# A nanobody against an Alicyclobacillus Mov34/MPN/PAD-1 protein

A tryptophan on a helix was the landmark of this site, which extended along that helix and over neighbouring strands. The target was a Mov34/MPN/PAD-1 family protein from Alicyclobacillus acidiphilus, and the binder was a nanobody (VHH).

Target sequence: MTLWNESRSVYPAALLAALVDHAIAAWPNECVGLVVSRGDRAWAIPLPAAASPTQVWALEDWLISTLYSLEDAGIPILAAYHSHPGGLAAPSEADVHFAATARDHILLVKTNGTFIPKVFTWTADLK

Starting nanobody: QVKLQESGGGLVQPGESLTLSCAVSVRIDDLFNVGWYRQAPGKQREMVASITSGGNTIYLDSVKGRFTVSRDNTKNTVKLQMNSLKPEDTAIYYCNALKFEGVFLNQYWGQGTQVTVSS

Folding the sequences together gives this model.
């Protein structure tokens, strides 16, 4: 049973380009971050992380502090994102718990010398 | 570009106090979040104290009641008052700030200041 569906991107091109830039800067390691809504705009939040080419772990205390600040400011989280430098075009099971912090997940997939964003929307509440 | 510079670290005995200061090169009101982190040898960096965008403070449980984070908009500084210091507080202490710029919420770190509490 698939826990998510791939969906058309509704994110601004400038935002998606910024996520691609983050994935390129982190290569050959995975990158991770959040996309938030502030006013009429979407913003990227690169997360500090320990990473390898196949795994990424956000710095937990930094993430928690940031989540509190977003909540205080009333800033909703639209998506989580991370990159797959190895080109796997779907979220892994290990990604599920982080990805469940938002309805959407943006996966940056290494393709032809760059990264291509793919948007996934979760189909059910995750534990 | 935001620059952060820590000061006030040093060598102290258990039970003593230190005040760490972080000079910020932009107005503190332009920052989304500020805080203090620390890293002991062989350990991961951990949050010590943070001031959220709404002005609320968050502390690591082991420093609650002993440490106080504050900001001084007049001097453009963020301070960490550390009382009742213990050997386990020995670490490099880093100032951290967040700012919305372009399409990013960018993070900035200072170079760190060493705090050593003799055993």

All structures and outcomes here came from computer prediction, and none was measured at the bench. Each mutant was made from, and compared with, the best design at that point, called the parent sequence. Mutations were always in the binder, and numbering is sequential along each chain, not by an antibody scheme.

## 1. T52N and F100L

With T52N and F100L together, computed binding went down sharply. In the parent sequence, CDR2 Thr52 had touched target Ser69 and hydrogen-bonded to Asp72, while CDR3 Phe100 lay against target Arg38, Trp43 and Ile75. The mutant could not be placed reliably on the target, and either mutation might have been responsible.

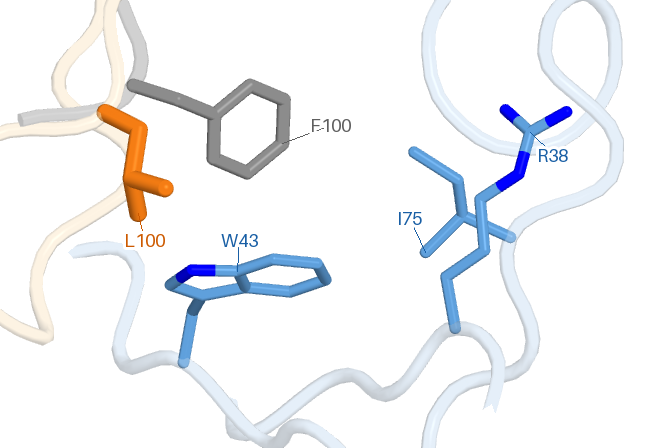
F100L beside target Arg38, Trp43 and Ile75, with the old side chain gray, the new one orange and target residues blue. Dashes in these pictures mark polar contacts in a single prediction; only those that persist from model to model count as bonds in the text.

## 2. S53I and I58R

Pairing S53I with I58R left computed binding about level, so neither was kept. Binder Ser53 had only grazed target Ala73, and isoleucine found no lasting contact. Binder Arg58 rested on target Tyr68 as isoleucine had, perhaps through its aliphatic stem.

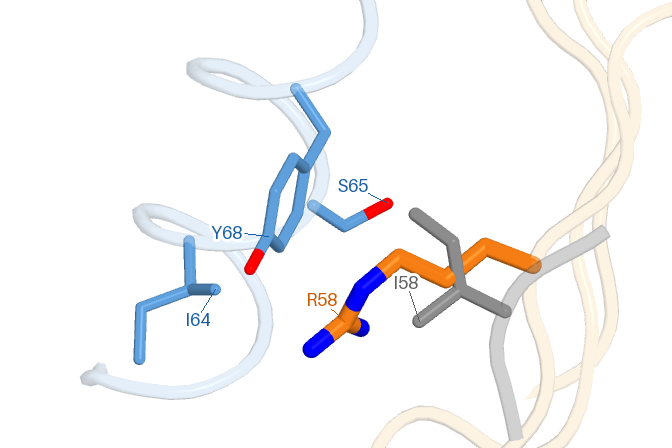
I58R with target Ile64, Ser65 and Tyr68.

## 3. G102D

G102D was superior by the score and entered the parent sequence. In CDR3, Gly102 had brushed target Trp43, whereas Asp102 made a backbone hydrogen bond with target Arg41. That bond may have helped, or replacing a flexible glycine may have steadied the loop.

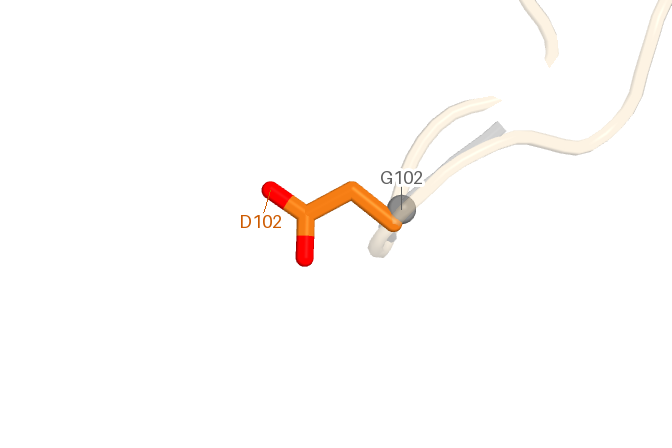
G102D, with no target residue near enough to draw.

## 4. S50T and L105D

The mutant carrying S50T and L105D was far inferior by the score and was discarded. Binder Ser50 had lightly touched target Ser65, and binder Leu105 had paired its backbone with target Ala44 while covering Ile45. No dependable complex was predicted. Burying a charge against isoleucine was a plausible cause, although S50T could not be excluded.

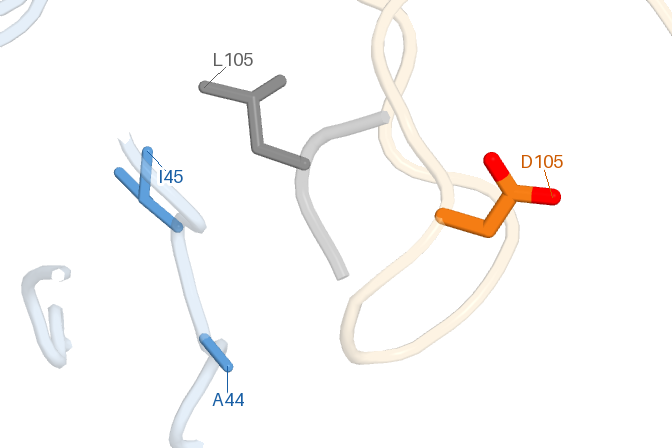
L105D laid onto the earlier design's pose, with target Ala44 and Ile45.

## 5. F32L and I58R

Computed binding hardly moved with F32L and I58R, and the parent sequence stood. CDR1 Phe32 had spanned target Ser69, Leu70, Ala73 and Ile75, of which leucine reached only Ser69. Binder Arg58 again met target Tyr68. Hydrogen bonds to target Ser69 and Asp61 disappeared, possibly offset by new packing on target Trp62 and Val36 and by relief of a like-charge approach between binder Glu46 and target Asp61.

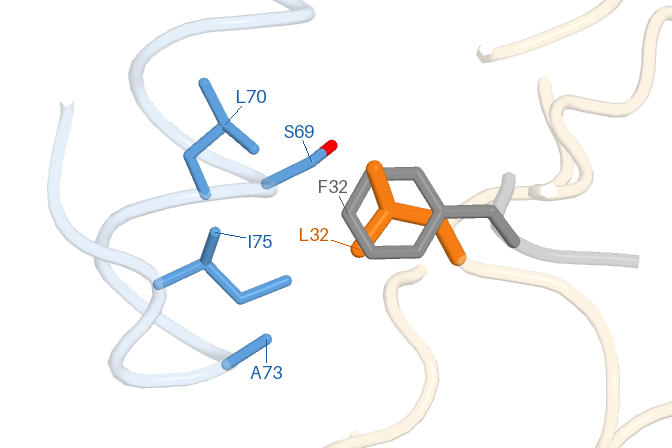
F32L with target Ser69, Leu70, Ala73 and Ile75.

## 6. Q107V

Q107V proved inferior by the score and was dropped. Binder Gln107 had lain against target Pro48, while the shorter, branched valine touched Trp62 instead. Binder Met47 also lost its backbone hydrogen bond to target Asp61, and binder Thr52 its packing on target Ser69, suggesting a wider shift in fit.

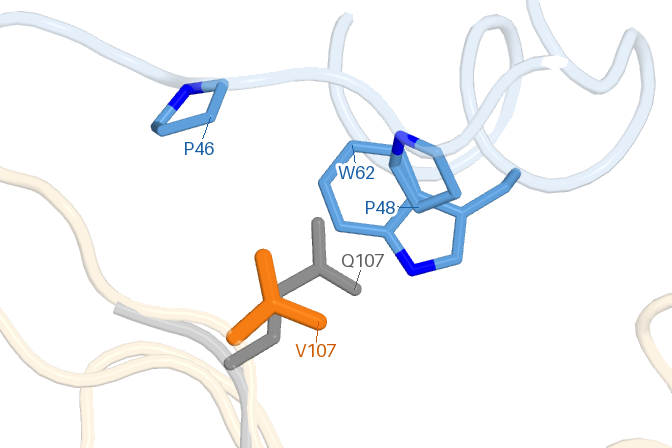
Q107V with target Pro46, Pro48 and Trp62.

## 7. F100I

F100I sent computed binding down steeply. Binder Phe100 had nestled among target Arg38, Trp43 and Ile75, and with isoleucine no convincing arrangement emerged. Hydrophobicity alone seemed insufficient, perhaps because a flat ring fits against arginine and tryptophan better than a branched chain does. The earlier mutant containing F100L was consistent with this.

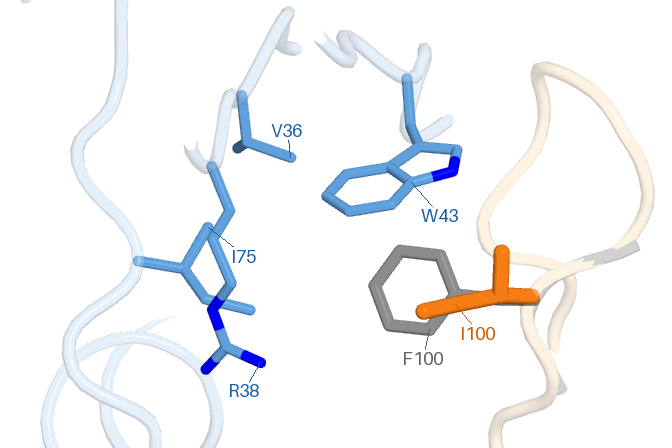
F100I with target Val36, Arg38, Trp43 and Ile75.

## 8. F32S

By the score, F32S was greatly inferior. Binder Phe32 had covered target Ser69, Leu70, Ala73 and Ile75, and the mutant's placement was uncertain. Since leucine had been tolerated alongside I58R, this largely nonpolar patch probably needed hydrophobic bulk more than aromaticity.

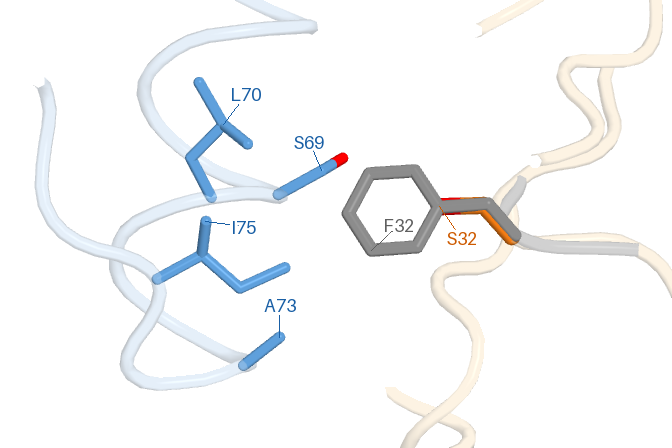
F32S laid onto the earlier design's pose, with target Ser69, Leu70, Ala73 and Ile75.

## 9. V103L

Computed binding went up with V103L, which was carried forward. Binder Val103 had touched target Ala18 and paired its backbone with Ala44. Leucine kept both contacts and also reached target Ala14, so its extra length likely buried more nonpolar surface. The gain came even though binder Asp102 lost its bond to target Arg41.

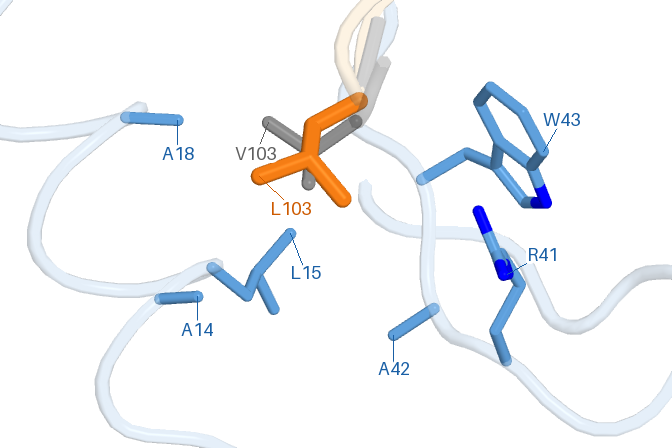
V103L with target residues including Ala14, Leu15 and Ala18.

## 10. N56R

N56R roughly tied with the parent sequence by the score and was not adopted. Binder Asn56 had packed against target Asp72 and hydrogen-bonded to it. Arginine kept the packing and formed a salt bridge, while binder Thr52 lost contact with target Ser69. Salt bridges often barely repay the cost of displacing water, which may have applied here.

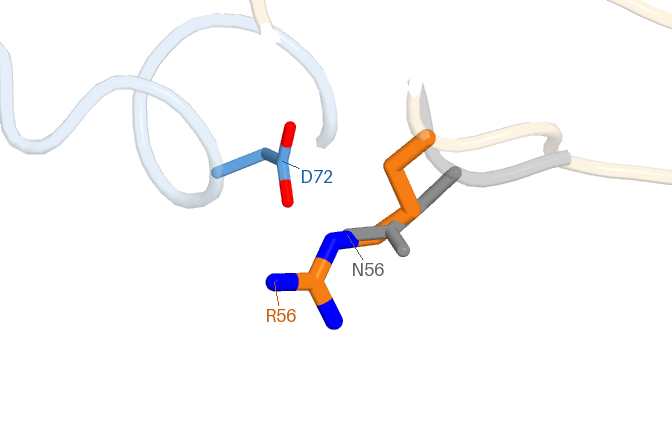
N56R with target Asp72.

## 11. D102N

After D102N, computed binding was essentially unchanged, and aspartate stayed. Both residues merely skimmed target Trp43, so the earlier benefit at this position probably did not depend on negative charge.

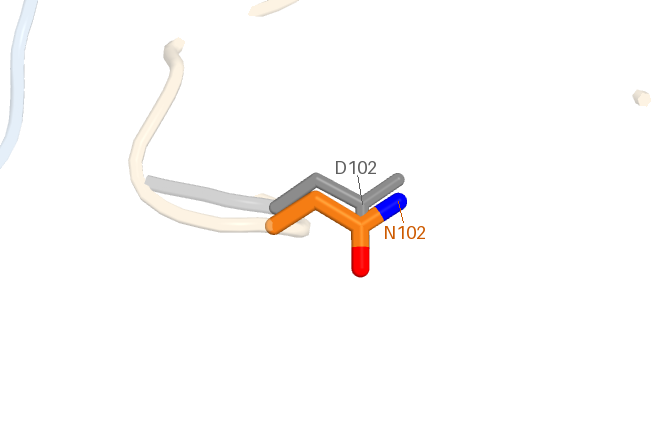
D102N, with no target residue within drawing distance.

## 12. I58L and L98A

The combination of I58L and L98A was far superior by the score and became the parent sequence. Binder Leu58 sat on target Tyr68, as isoleucine had. Binder Leu98 had lacked a stable contact, and alanine just reached target Trp62. The clearer changes lay nearby: binder Thr52 and Asn56 now packed against target Tyr68, and binder Asn33 against target Ser69. The nanobody seemed to settle more snugly along the helix, though this mutant alone could not apportion the credit.

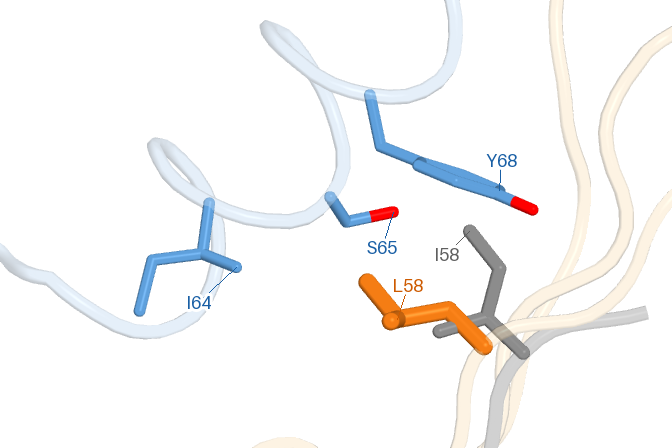
I58L with target Ile64, Ser65 and Tyr68.

## 13. T52Q

T52Q brought computed binding down by a wide margin. Binder Thr52 had fitted among target Tyr68, Ser69 and Asp72, hydrogen-bonding to Asp72. Glutamine bonded to Ser69 instead and left Tyr68. Binder Asn33 and Met47 lost packing, and binder Ser50 lost its hydrogen bond to target Ser65. Although binder Trp109 gained contact with target Trp62, the longer side chain apparently disturbed a close fit.

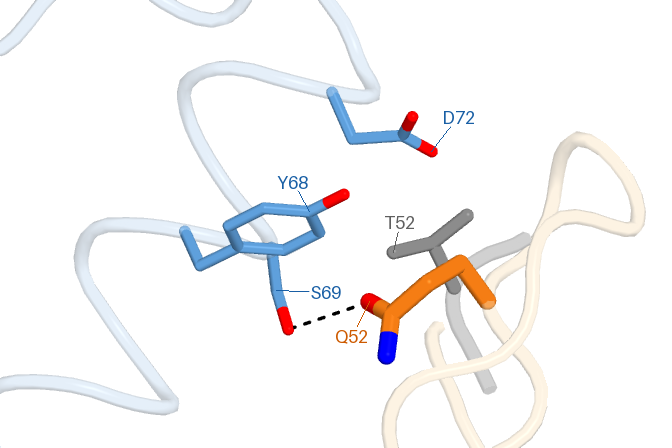
T52Q with target Tyr68, Ser69 and Asp72.

## 14. G54Y

The G54Y mutant came out far inferior by the score. Binder Gly54 had scarcely met target Asp72, tyrosine found no consistent partner, and binder Asn56 slipped off target Tyr68. These small contact changes did not explain so large a fall. The CDR2 turn may have needed glycine's backbone freedom.

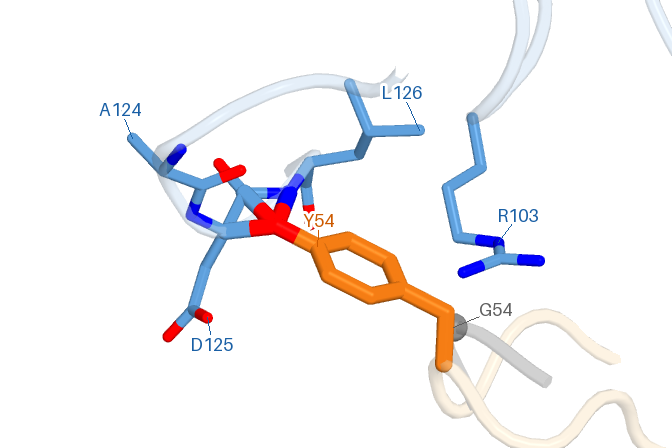
G54Y with the old binder laid onto the new pose, showing target Arg103, Ala124, Asp125 and Leu126.

## 15. L58I

With the reversion L58I, computed binding went down, so leucine remained. Both isomers contacted target Tyr68, but binder Asn33 lost its packing on target Ser69 while binder Trp109 picked up target Trp62. Because binder Ala98 was retained, this comparison isolated a benefit from Leu58, presumably one of shape.

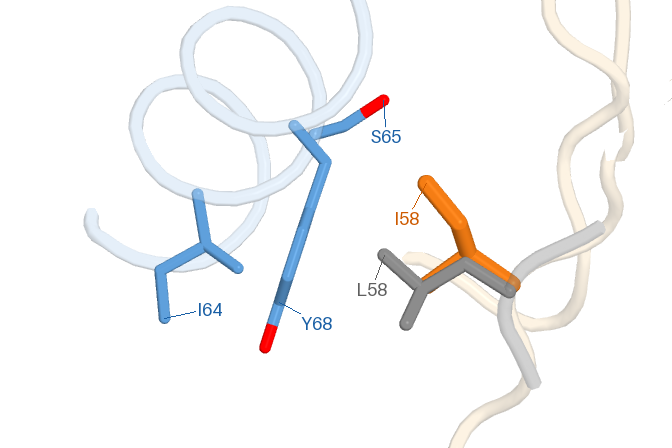
L58I with target Ile64, Ser65 and Tyr68.

## 16. F32A and N96R

Together, F32A and N96R were heavily inferior by the score. Binder Phe32 had rested on target Ser69 and Leu70, and binder Asn96 had hydrogen-bonded to target Trp62. The mutant yielded no trustworthy complex. Losing bulk at position 32 echoed F32S, but a large cation near the tryptophan could also have contributed.

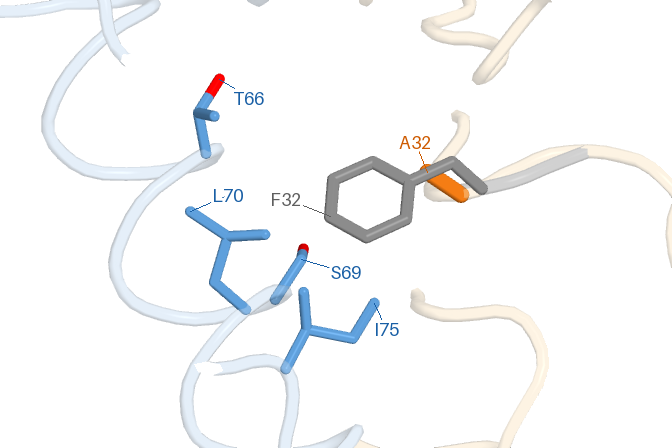
F32A laid onto the earlier design's pose, with target Thr66, Ser69, Leu70 and Ile75.

## The resulting design

The best design was mutant 12, carrying I58L, L98A, G102D and V103L. It was far superior to the start by the score, and its interface was predicted with confidence.

Final sequence: QVKLQESGGGLVQPGESLTLSCAVSVRIDDLFNVGWYRQAPGKQREMVASITSGGNTLYLDSVKGRFTVSRDNTKNTVKLQMNSLKPEDTAIYYCNAAKFEDLFLNQYWGQGTQVTVSS

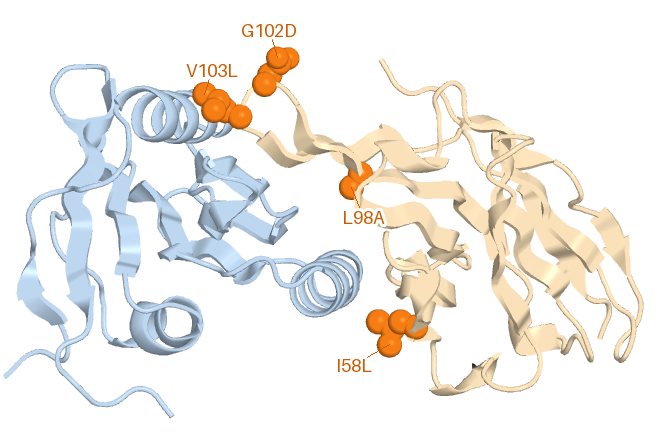
The whole final complex, with the target pale blue, the binder pale orange and side chains that differ from the start as orange spheres.

## What this target wanted from a binder

Around the target's strands, the predictions favored a hydrophobic CDR3. Aromatic Phe100 lay against target Val36, Arg38, Trp43 and Ile45. Binder Leu103 and Leu105 paired their backbones with target Ala44, with Leu103 long enough to reach target Ala14, while binder Phe104 covered target Ala18 and Pro46. At binder position 102, aspartate was preferred to glycine, and asparagine served about equally.

Along the helix, they favored a bulky nonpolar residue at binder position 32, compact Thr52 bonding to target Asp72, glycine at binder position 54, and Leu58 on target Tyr68. Binder Tyr37, Asn96, Leu105 and Gln107 surrounded target Trp62.

The predictions argued against a small residue at binder position 32, an aliphatic one at 100, added bulk at 52 or 54, and valine at 107. Charges at 96 and 105 were suspect, though tested only in double mutants, and an added salt bridge to target Asp72 brought no computed gain.